The target was a polyketide cyclase from Chloroflexota, possibly a single domain of the full protein.

Target sequence: MPQAQASIVIARDPDRIFAITNDIARWPELFKEYRGARVLSFERDGRFARIEFELTNEEGETWQSWRILDYAKREAIAQRGNPKFPFFYMHLTWTYQPVDGGVLMTWIQDFEMDPKAPVSNEQVLKRMTNHMQSNQEHFKAILEAMPETAL

Its site combined one face of a helix with neighbouring strands and loops, and the starting design was an 83-residue minibinder.

Starting sequence: SVDENEKALVNMFDPYMKGVSPEAKKIIIKFALEKQEELVEVAGDHPDNPQKYVKLFLKVVDEINALLEKYGGKKSELSKIVR

Predicted structure:
């Protein structure tokens, strides 16, 4: 089963990194490709929260998504919604493991390409993994440069 | 591999290339291979964006249909995959 995975160590407090990287409204500061990100609802019941949100790309197109946070495990999950094409499915997991000197942030994307798509799992896996690594390096650079008061 | 990708594209378009010369088939498949690379980039770089891949895919289908008509083939129905 195809799985893209990338990890990076960020030299900051694990709880602060978990919070800021899942602060959807700040995603245009953290991701290069989002022009906008807007929280539609935030519902927390103790350990878990569900976020509904809207993303805007550089071309002005918008779509809605959701994310579930687990504050006890420091994990986040999401899934690609409709339209799923060219994916048959995609499930996203972000994990945050405390380590000496900071936090190991891991992004995991489990997916399969639609059999009717003119692209293969292997081609997309390679490209997706490289892009995830590049985005993580961008996250690290931004987050480690922030003053402690801005986290 | 590249050979496996080319065979997959040939199989995908073969129903629409009856009556197309072998030389023209090579032109169409070469174009499809180049466009597949763009589709891979969009799928890998923007996996959460539901519109970006579909828009490129439909544009590619339109361009391949123009080549099919130019060289005596049949217009494909591949756009129906996303409708």
């Amino acid at each position: 089963m195809p799985q893209a995975q990338a990890s990076i160590v960020i030299a900051r407090d694990p709880d602060r990194i978990f919070a800021i990287t899942n602060d959807i409204a700040r995603w245009p500061e953290l991701f290069k490709e989002y022009r906008g990100a807007r929280v539609l609802s935030f519902e927390r019941d103790g350990r878990f929260a569900r976020i509904e949100f809207e993303l805007t790309n550089e071309e002005g197109e918008t779509w809605q998504s959701w994310r579930i946070l687990d504050y006890a495990k420091r994990e986040a999950i999401a899934q690609r919604g409709n339209p799923k094409f060219p994916f048959f499915y995609m499930h996203l997991t972000w994990t945050y493991q405390p380590v000496d000197g900071g936090v190991l942030m891991t992004w995991i994307q489990d997916f399969e390409m639609d059999p009717k798509a003119p692209v293969s799992n292997e081609q997309v896996l390679k490209r997706m993994t490289n892009h995830m690594q590049s985005n993580q390096e961008h996250f690290k650079a931004i987050l480690e440069a922030m003053p402690e008061t801005a986290l | 591999s590249v050979d496996e990708n080319e065979k997959a594209l040939v199989n995908m378009f073969d129903p629409y290339m009856k009556g197309v010369s072998p030389e023209a088939k090579k032109i169409i498949i070469k174009f499809a291979l180049e466009k597949q690379e763009e589709l891979v980039e969009v799928a890998g770089d923007h996996p959460d964006n539901p519109q970006k891949y579909v828009k490129l895919f439909l544009k590619v289908v339109d361009e391949i249909n123009a080549l099919l008509e130019k060289y005596g083939g049949k217009k494909s129905e591949l756009s129906k995959i996303v409708r």

The binder's second helix lay along target Gln123, Val124, Arg127 and His131, and the following loop reached target Trp63, Arg80 and Phe87. Its other helices met a hydrophobic patch around target Phe85 and Pro118. All structures and binding outcomes here came from a model's predictions, and none was measured.

## Design 1: Positions 45, 47, 49 and 51

Changing binder Asp45 to Gln, Pro47 to Tyr, Asn49 to Phe and Gln51 to Lys was predicted to be harmless but no help, so the start remained the working design. At the end of helix 2, Gln45 lost the salt bridge to target Arg127, but binder Glu37 and Glu41 paired with that arginine, perhaps compensating. In the loop, Tyr47 kept the backbone hydrogen bond to target Arg80, Phe49 moved from target Trp63 to Glu33 and Tyr34, and Lys51 bonded to the backbone of target Thr62.

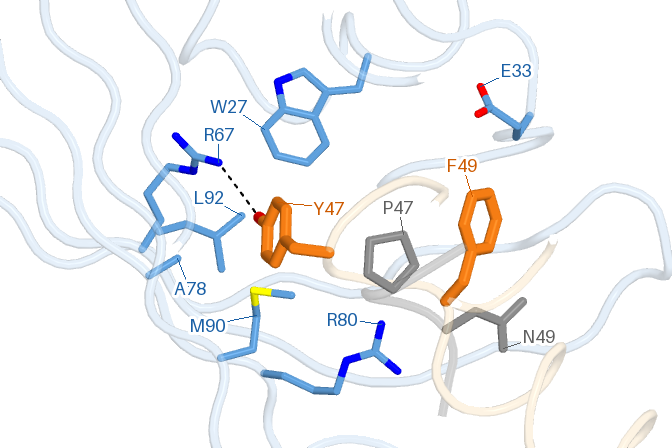
Pro47 to Tyr and Asn49 to Phe, with old side chains gray, new ones orange, and target residues including Glu33, Arg67 and Arg80 blue. Dashes in these pictures mark polar contacts in a single prediction; the discussion ignores those that don't recur across predictions.

## Design 2: Positions 39, 54, 55 and 82

Binder Leu39 to Asp, Val54 to Ser, Lys55 to His and Val82 to Ser brought a large predicted loss and were dropped. Leu39 had grazed target Pro118 and Val119, both valines had lain by target Phe85, and Lys55 had paired with target Glu61. The variant could not be placed reliably. Polar groups probably suited the hydrophobic patch poorly, though no single change could be blamed.

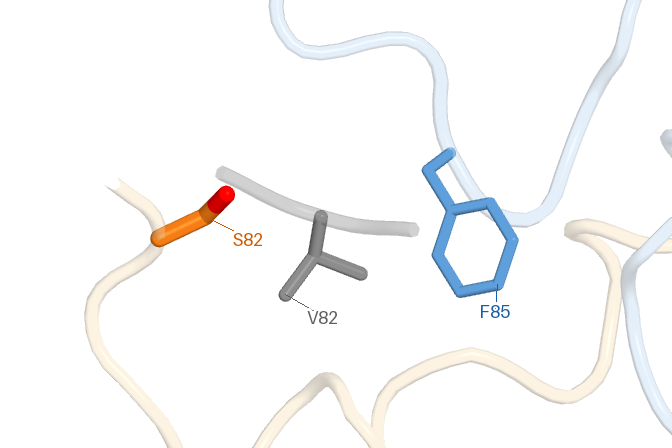
Val82 to Ser beside target Phe85, with the variant laid onto the earlier pose.

## Design 3: Positions 44, 47, 53 and 57

With binder Gly44 to Lys, Pro47 to Leu, Tyr53 to Trp and Phe57 to Arg, predicted binding was far weaker, and the working design stood. No dependable pose emerged. Tyr53 and Phe57, on helix 3, had both rested against target Phe85, where a charge or a larger ring may have fitted badly. Lysine might also have crowded the target helix, which Gly44 had only brushed.

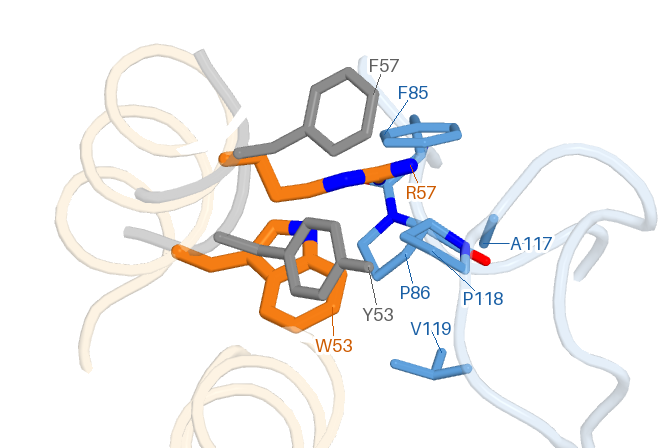
Phe57 to Arg and Tyr53 to Trp, overlaid on the earlier pose near target Phe85, Pro86 and Pro118.

## Design 4: Positions 41 and 44

Binder Glu41 to Trp and Gly44 to Tyr, both on helix 2, were predicted to be very harmful and were not kept. Glu41 had leaned on target Arg127, while Gly44 had sat close to target Val124, Arg127, Met128 and His131. The new complex was too uncertain to interpret, but large rings plausibly needed more room than these adjoining helices offered.

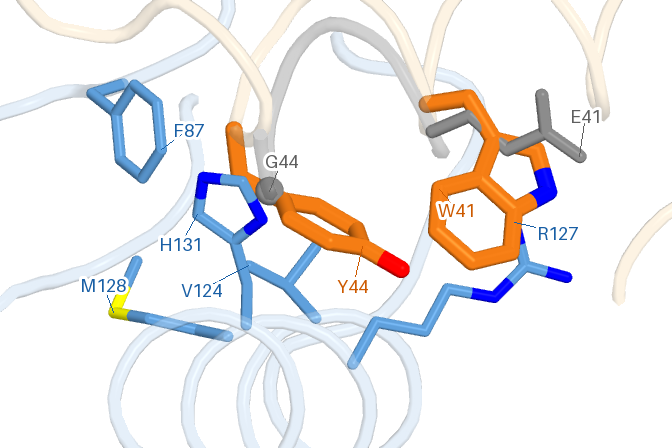
Gly44 to Tyr and Glu41 to Trp with target Val124, Arg127, Met128 and His131.

## Design 5: Positions 45 and 53

Binder Asp45 to Pro and Tyr53 to Phe left predicted binding about the same, and neither was carried forward. Pro45 kept the backbone hydrogen bond to target His131, while binder Glu41 took over the salt bridge to target Arg127. Phe53 stayed on target Phe85 and Pro86 and also reached Pro118 and Val119. Both changes may have been neutral, or their effects may have cancelled.

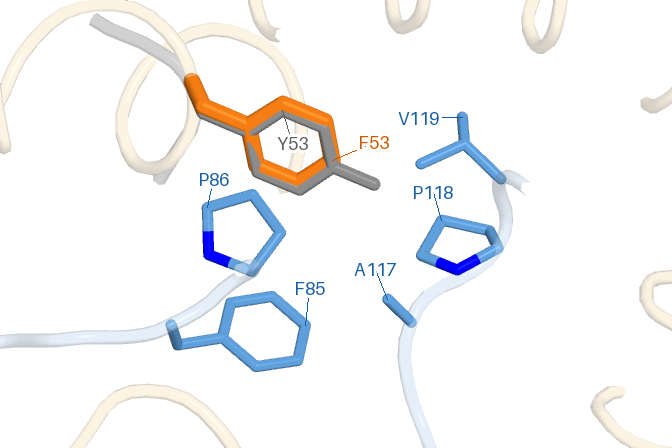
Tyr53 to Phe among target Phe85, Pro86, Pro118 and Val119.

## Design 6: Positions 44 and 74

The modelled interaction held steady with binder Gly44 to Ala and Lys74 to Thr, so the working design was unchanged. The new methyl group met target Arg127 and Met128, while binder Ala43 lost target Val124 and binder Pro47 lost target Met90 and Met128. A small side chain apparently fitted, at some expense to its neighbours. Loop position 74 made no lasting contact in either form.

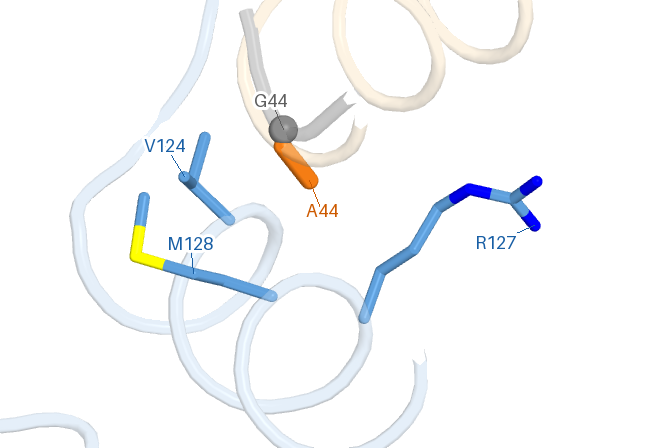
Gly44 to Ala next to target Val124, Arg127 and Met128.

## Design 7: Positions 39 and 50

Binder Leu39 to Ala and Pro50 to Trp produced a large predicted loss and were discarded. Pro50 had nestled against target Trp63 and Pro83, and the variant had no trustworthy pose. Replacing a compact, rigid loop residue with tryptophan could have spoiled that fit, although trimming Leu39 beside target Pro118 may also have mattered.

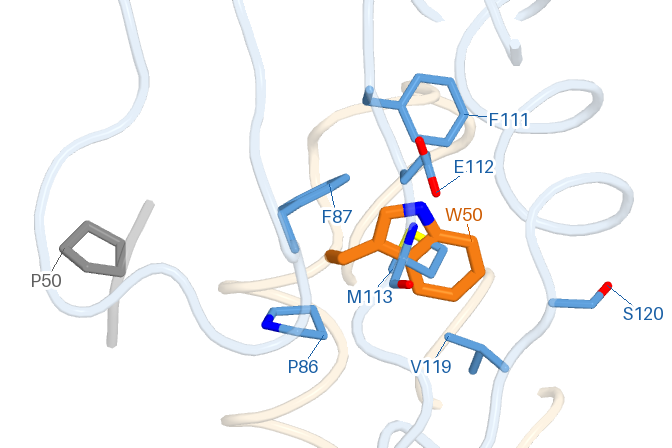
Pro50 to Trp, superimposed on the earlier pose, with target Pro86, Phe87 and Met113.

## Design 8: Positions 8 and 47

Binder Ala8 to Val and Pro47 to Ala gave a predicted gain, and this became the working design. Ala47 preserved the backbone bond to target Arg80 and the contact with Phe87, but drew away from Met90 and Met128. Val8, on helix 1, had no steady contact here, yet binder Asn5 now touched target Gln123, and binder Val40 and Glu41 gained interactions with target Arg127. The helices may have settled more favourably, but neither change was tested alone.

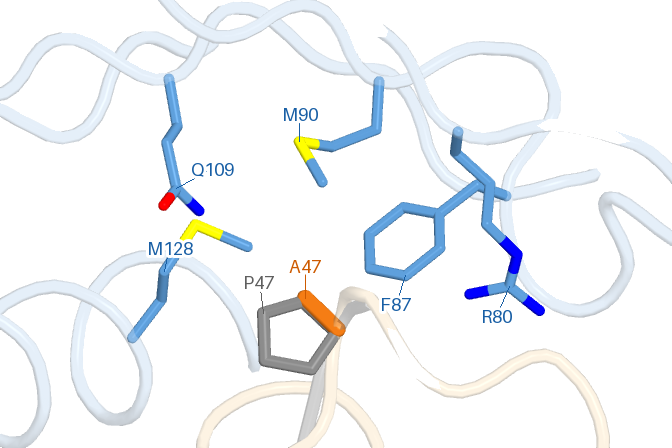
Pro47 to Ala with target Arg80, Phe87, Met90 and Met128.

## Design 9: Positions 49 and 57

After binder Asn49 to Val and Phe57 to Tyr, the modelled interaction got weaker, and both were set aside. Val49 left target Trp63, whereas Tyr57 still lay against target Phe85 and Pro118. The binder shifted, breaking its Asp45 salt bridge to target Arg127 and its Asp48 hydrogen bond to target Tyr34. Either a branched residue in the loop or a hydroxyl at the hydrophobic patch could have prompted that movement.

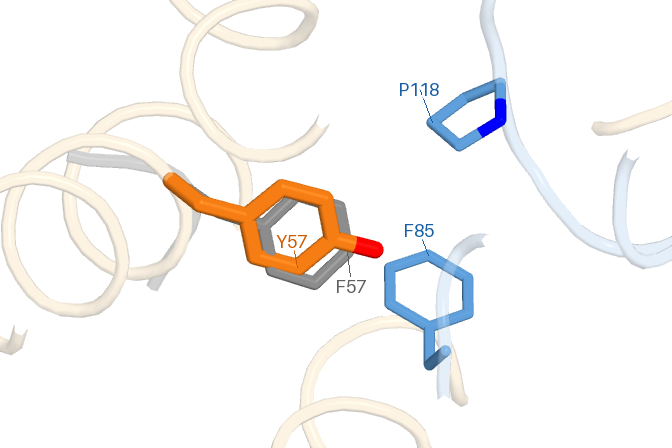
Phe57 to Tyr by target Phe85 and Pro118, with the old binder laid onto the new pose.

## Design 10: Positions 12 and 53

Binder Met12 to Pro and Tyr53 to Val were predicted to be harmful and went no further. Position 12 traded target Ala117 and Pro118 for Lys116, and Val53 kept target Pro86 but lost Phe85. Valine was probably too short to replace the ring, and proline, lacking a backbone amide hydrogen, may have disturbed helix 1.

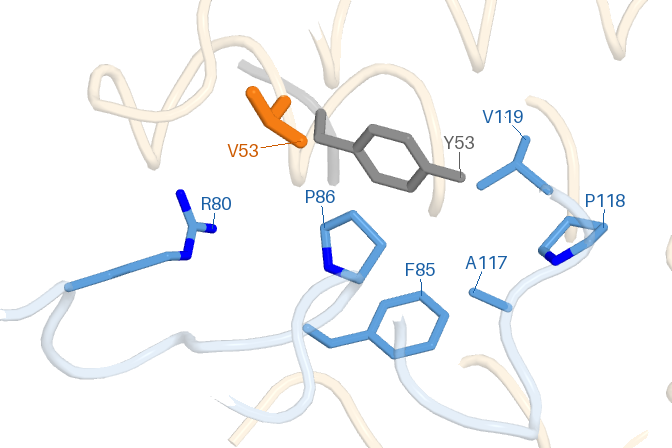
Tyr53 to Val near target Phe85, Pro86 and Pro118.

## Design 11: Position 53

Binder Tyr53 to Phe, now on its own, made predicted binding stronger and joined the working design. The ring still touched target Phe85 and Pro86, while binder Leu9 gained target Pro118 and binder Met12 gained target Lys116. Since only a hydroxyl was removed, the patch seemed to prefer a wholly nonpolar ring. In design 5, the accompanying change or the different background may have hidden this benefit.

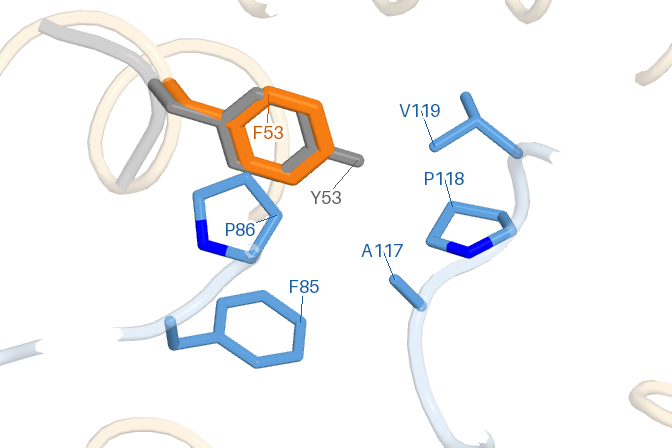
Tyr53 to Phe against target Phe85 and Pro86, with Pro118 nearby.

## Design 12: Position 5

Changing binder Asn5 to Asp led to a predicted loss, so asparagine stayed. Both residues touched and hydrogen-bonded to target Gln123, leaving no local explanation. Farther away, binder Asp48 came close to the similarly charged target Glu33, though whether that mattered was unclear.

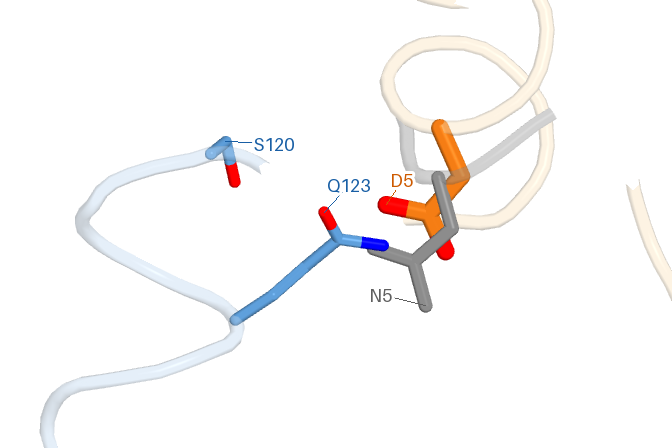
Asn5 to Asp beside target Ser120 and Gln123.

## Design 13: Positions 36 and 48

Predicted binding was weaker with binder Gln36 to Trp and Asp48 to Val, and neither was retained. On helix 2, Trp36 kept a hydrogen bond to the backbone of target Pro118 but lost the one to Gln123. Val48 exchanged the aspartate's bonds to target Tyr34 and Trp63 for packing around Phe31, Glu33 and Tyr34 and a backbone bond to Tyr34. Helix 1 also lost contacts with target Pro118 and Gln123. The new hydrophobic packing apparently did not repay these losses.

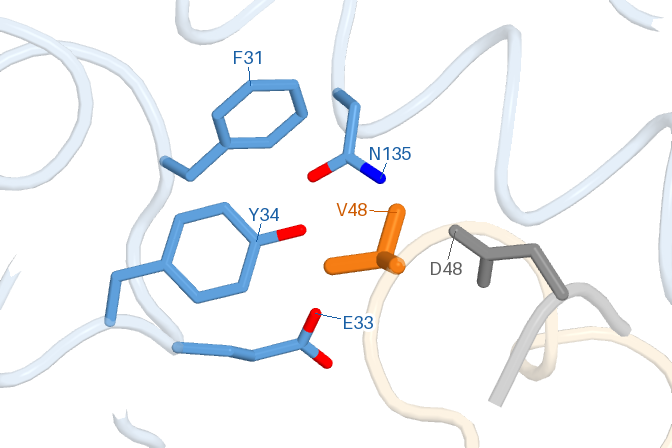
Asp48 to Val near target Phe31, Glu33 and Tyr34, with the old binder overlaid on the new pose.

## Design 14: Positions 47 and 75

Binder Ala47 to Pro and Lys75 to Pro were predicted to be helpful, and both entered the working design. The restored Pro47 kept target Arg80 and Phe87 and touched Met128, whereas alanine had most recently touched Met90. Binder Lys52 gained a salt bridge to target Glu61, and binder Phe53 reached target Pro118. Pro75 had no steady target contact but may have stiffened its loop. Because opposite swaps at position 47 each accompanied a predicted gain, neither residue was clearly superior.

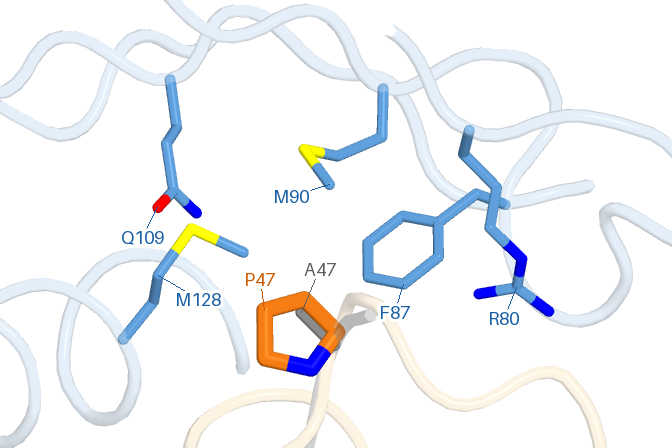
Ala47 to Pro among target Arg80, Phe87, Met90 and Met128.

## Design 15: Positions 5, 14, 62 and 77

With binder Asn5 to Asp, Asp14 to Lys, Asp62 to Lys and Glu77 to Asp, the modelled interaction got stronger, and all four were carried forward. Asp5 touched target Ser120 as well as Gln123, while the other three had no stable contact before or after. Binder Val8 gained target Val119 and binder Leu39 gained target Pro118, although binder Gln36 lost its bond to that proline's backbone. Asp5 alone had been a predicted loss, so the gain may have depended on its companions, perhaps through overall charge, or on the newer background.

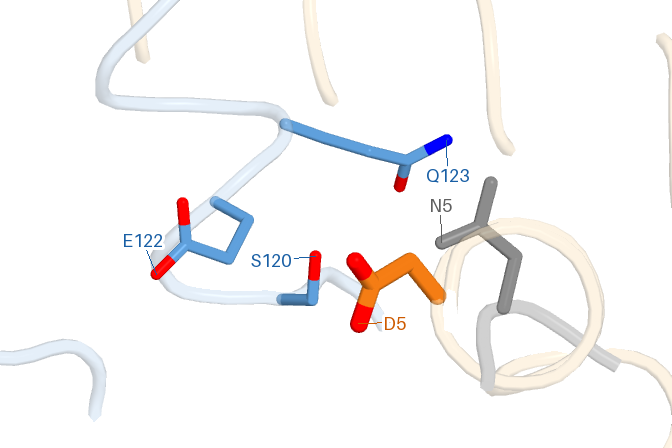
Asn5 to Asp with target Ser120, Glu122 and Gln123.

## Design 16: Positions 45 and 81

Binder Asp45 to Leu and Ile81 to Tyr caused a large predicted loss and were not adopted. Leu45 still touched target His131 but lost the backbone bond to it and the salt bridge to Arg127. On helix 4, Tyr81 kept target Lys116 but left Phe85. Designs 1 and 5 had tolerated losing Asp45, with Glu41 bridging instead, so the cause might have been the lack of a substitute bridge, the lost Phe85 packing, or both.

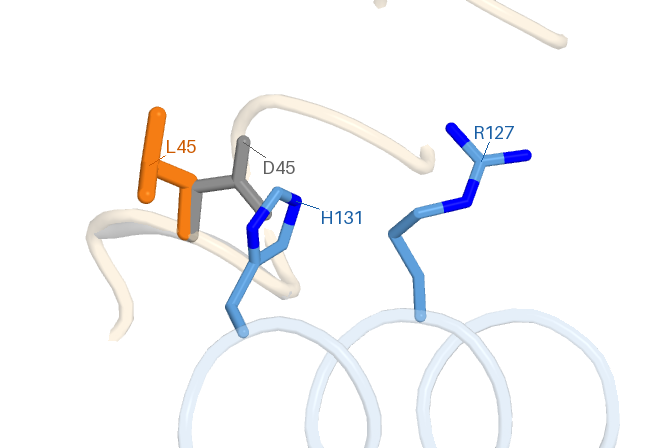
Asp45 to Leu beside target Arg127 and His131.

## What the predictions favoured

Design 15 was the best overall, with far stronger predicted binding than the start and a confidently modelled interface. It carried Asn5 to Asp, Ala8 to Val, Asp14 to Lys, Tyr53 to Phe, Asp62 to Lys, Lys75 to Pro and Glu77 to Asp.

Final sequence: SVDEDEKVLVNMFKPYMKGVSPEAKKIIIKFALEKQEELVEVAGDHPDNPQKFVKLFLKVVKEINALLEKYGGKPSDLSKIVR

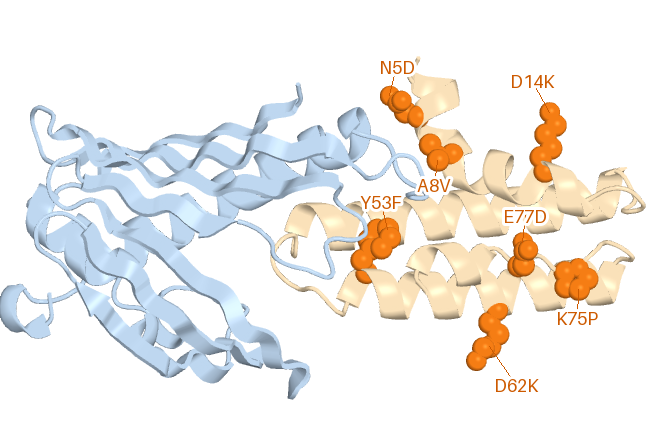
The final complex, with the target pale blue, the binder pale orange and side chains that differ from the start as orange spheres.

The predictions favoured nonpolar cover for target Phe85, Pro86, Pro118 and Val119. Binder Val8, Leu9, Met12, Leu39, Phe53, Phe57, Ile81 and Val82 supplied it, and phenylalanine at 53 was the only predicted gain traced to a single change. Along the target helix, the favoured binder offered Gln36 to target Gln123, Val40 and Ala43 for packing, glycine or alanine at 44, and an acidic side chain within reach of target Arg127.

In the binder's loop, the best-predicted designs had proline or alanine at 47, with its backbone bonded to target Arg80, followed by Asp48, Asn49 and Pro50 around target Tyr34 and Trp63. Binder Lys52 and Lys55 complemented the acidic pair of target Glu59 and Glu61.

Most warnings came from combined changes and so remained tentative. The predictions argued against bulk at binder positions 44 and 50, polar or shortened side chains facing the hydrophobic patch, proline at 12, and valine in place of the loop's Asp48 or Asn49.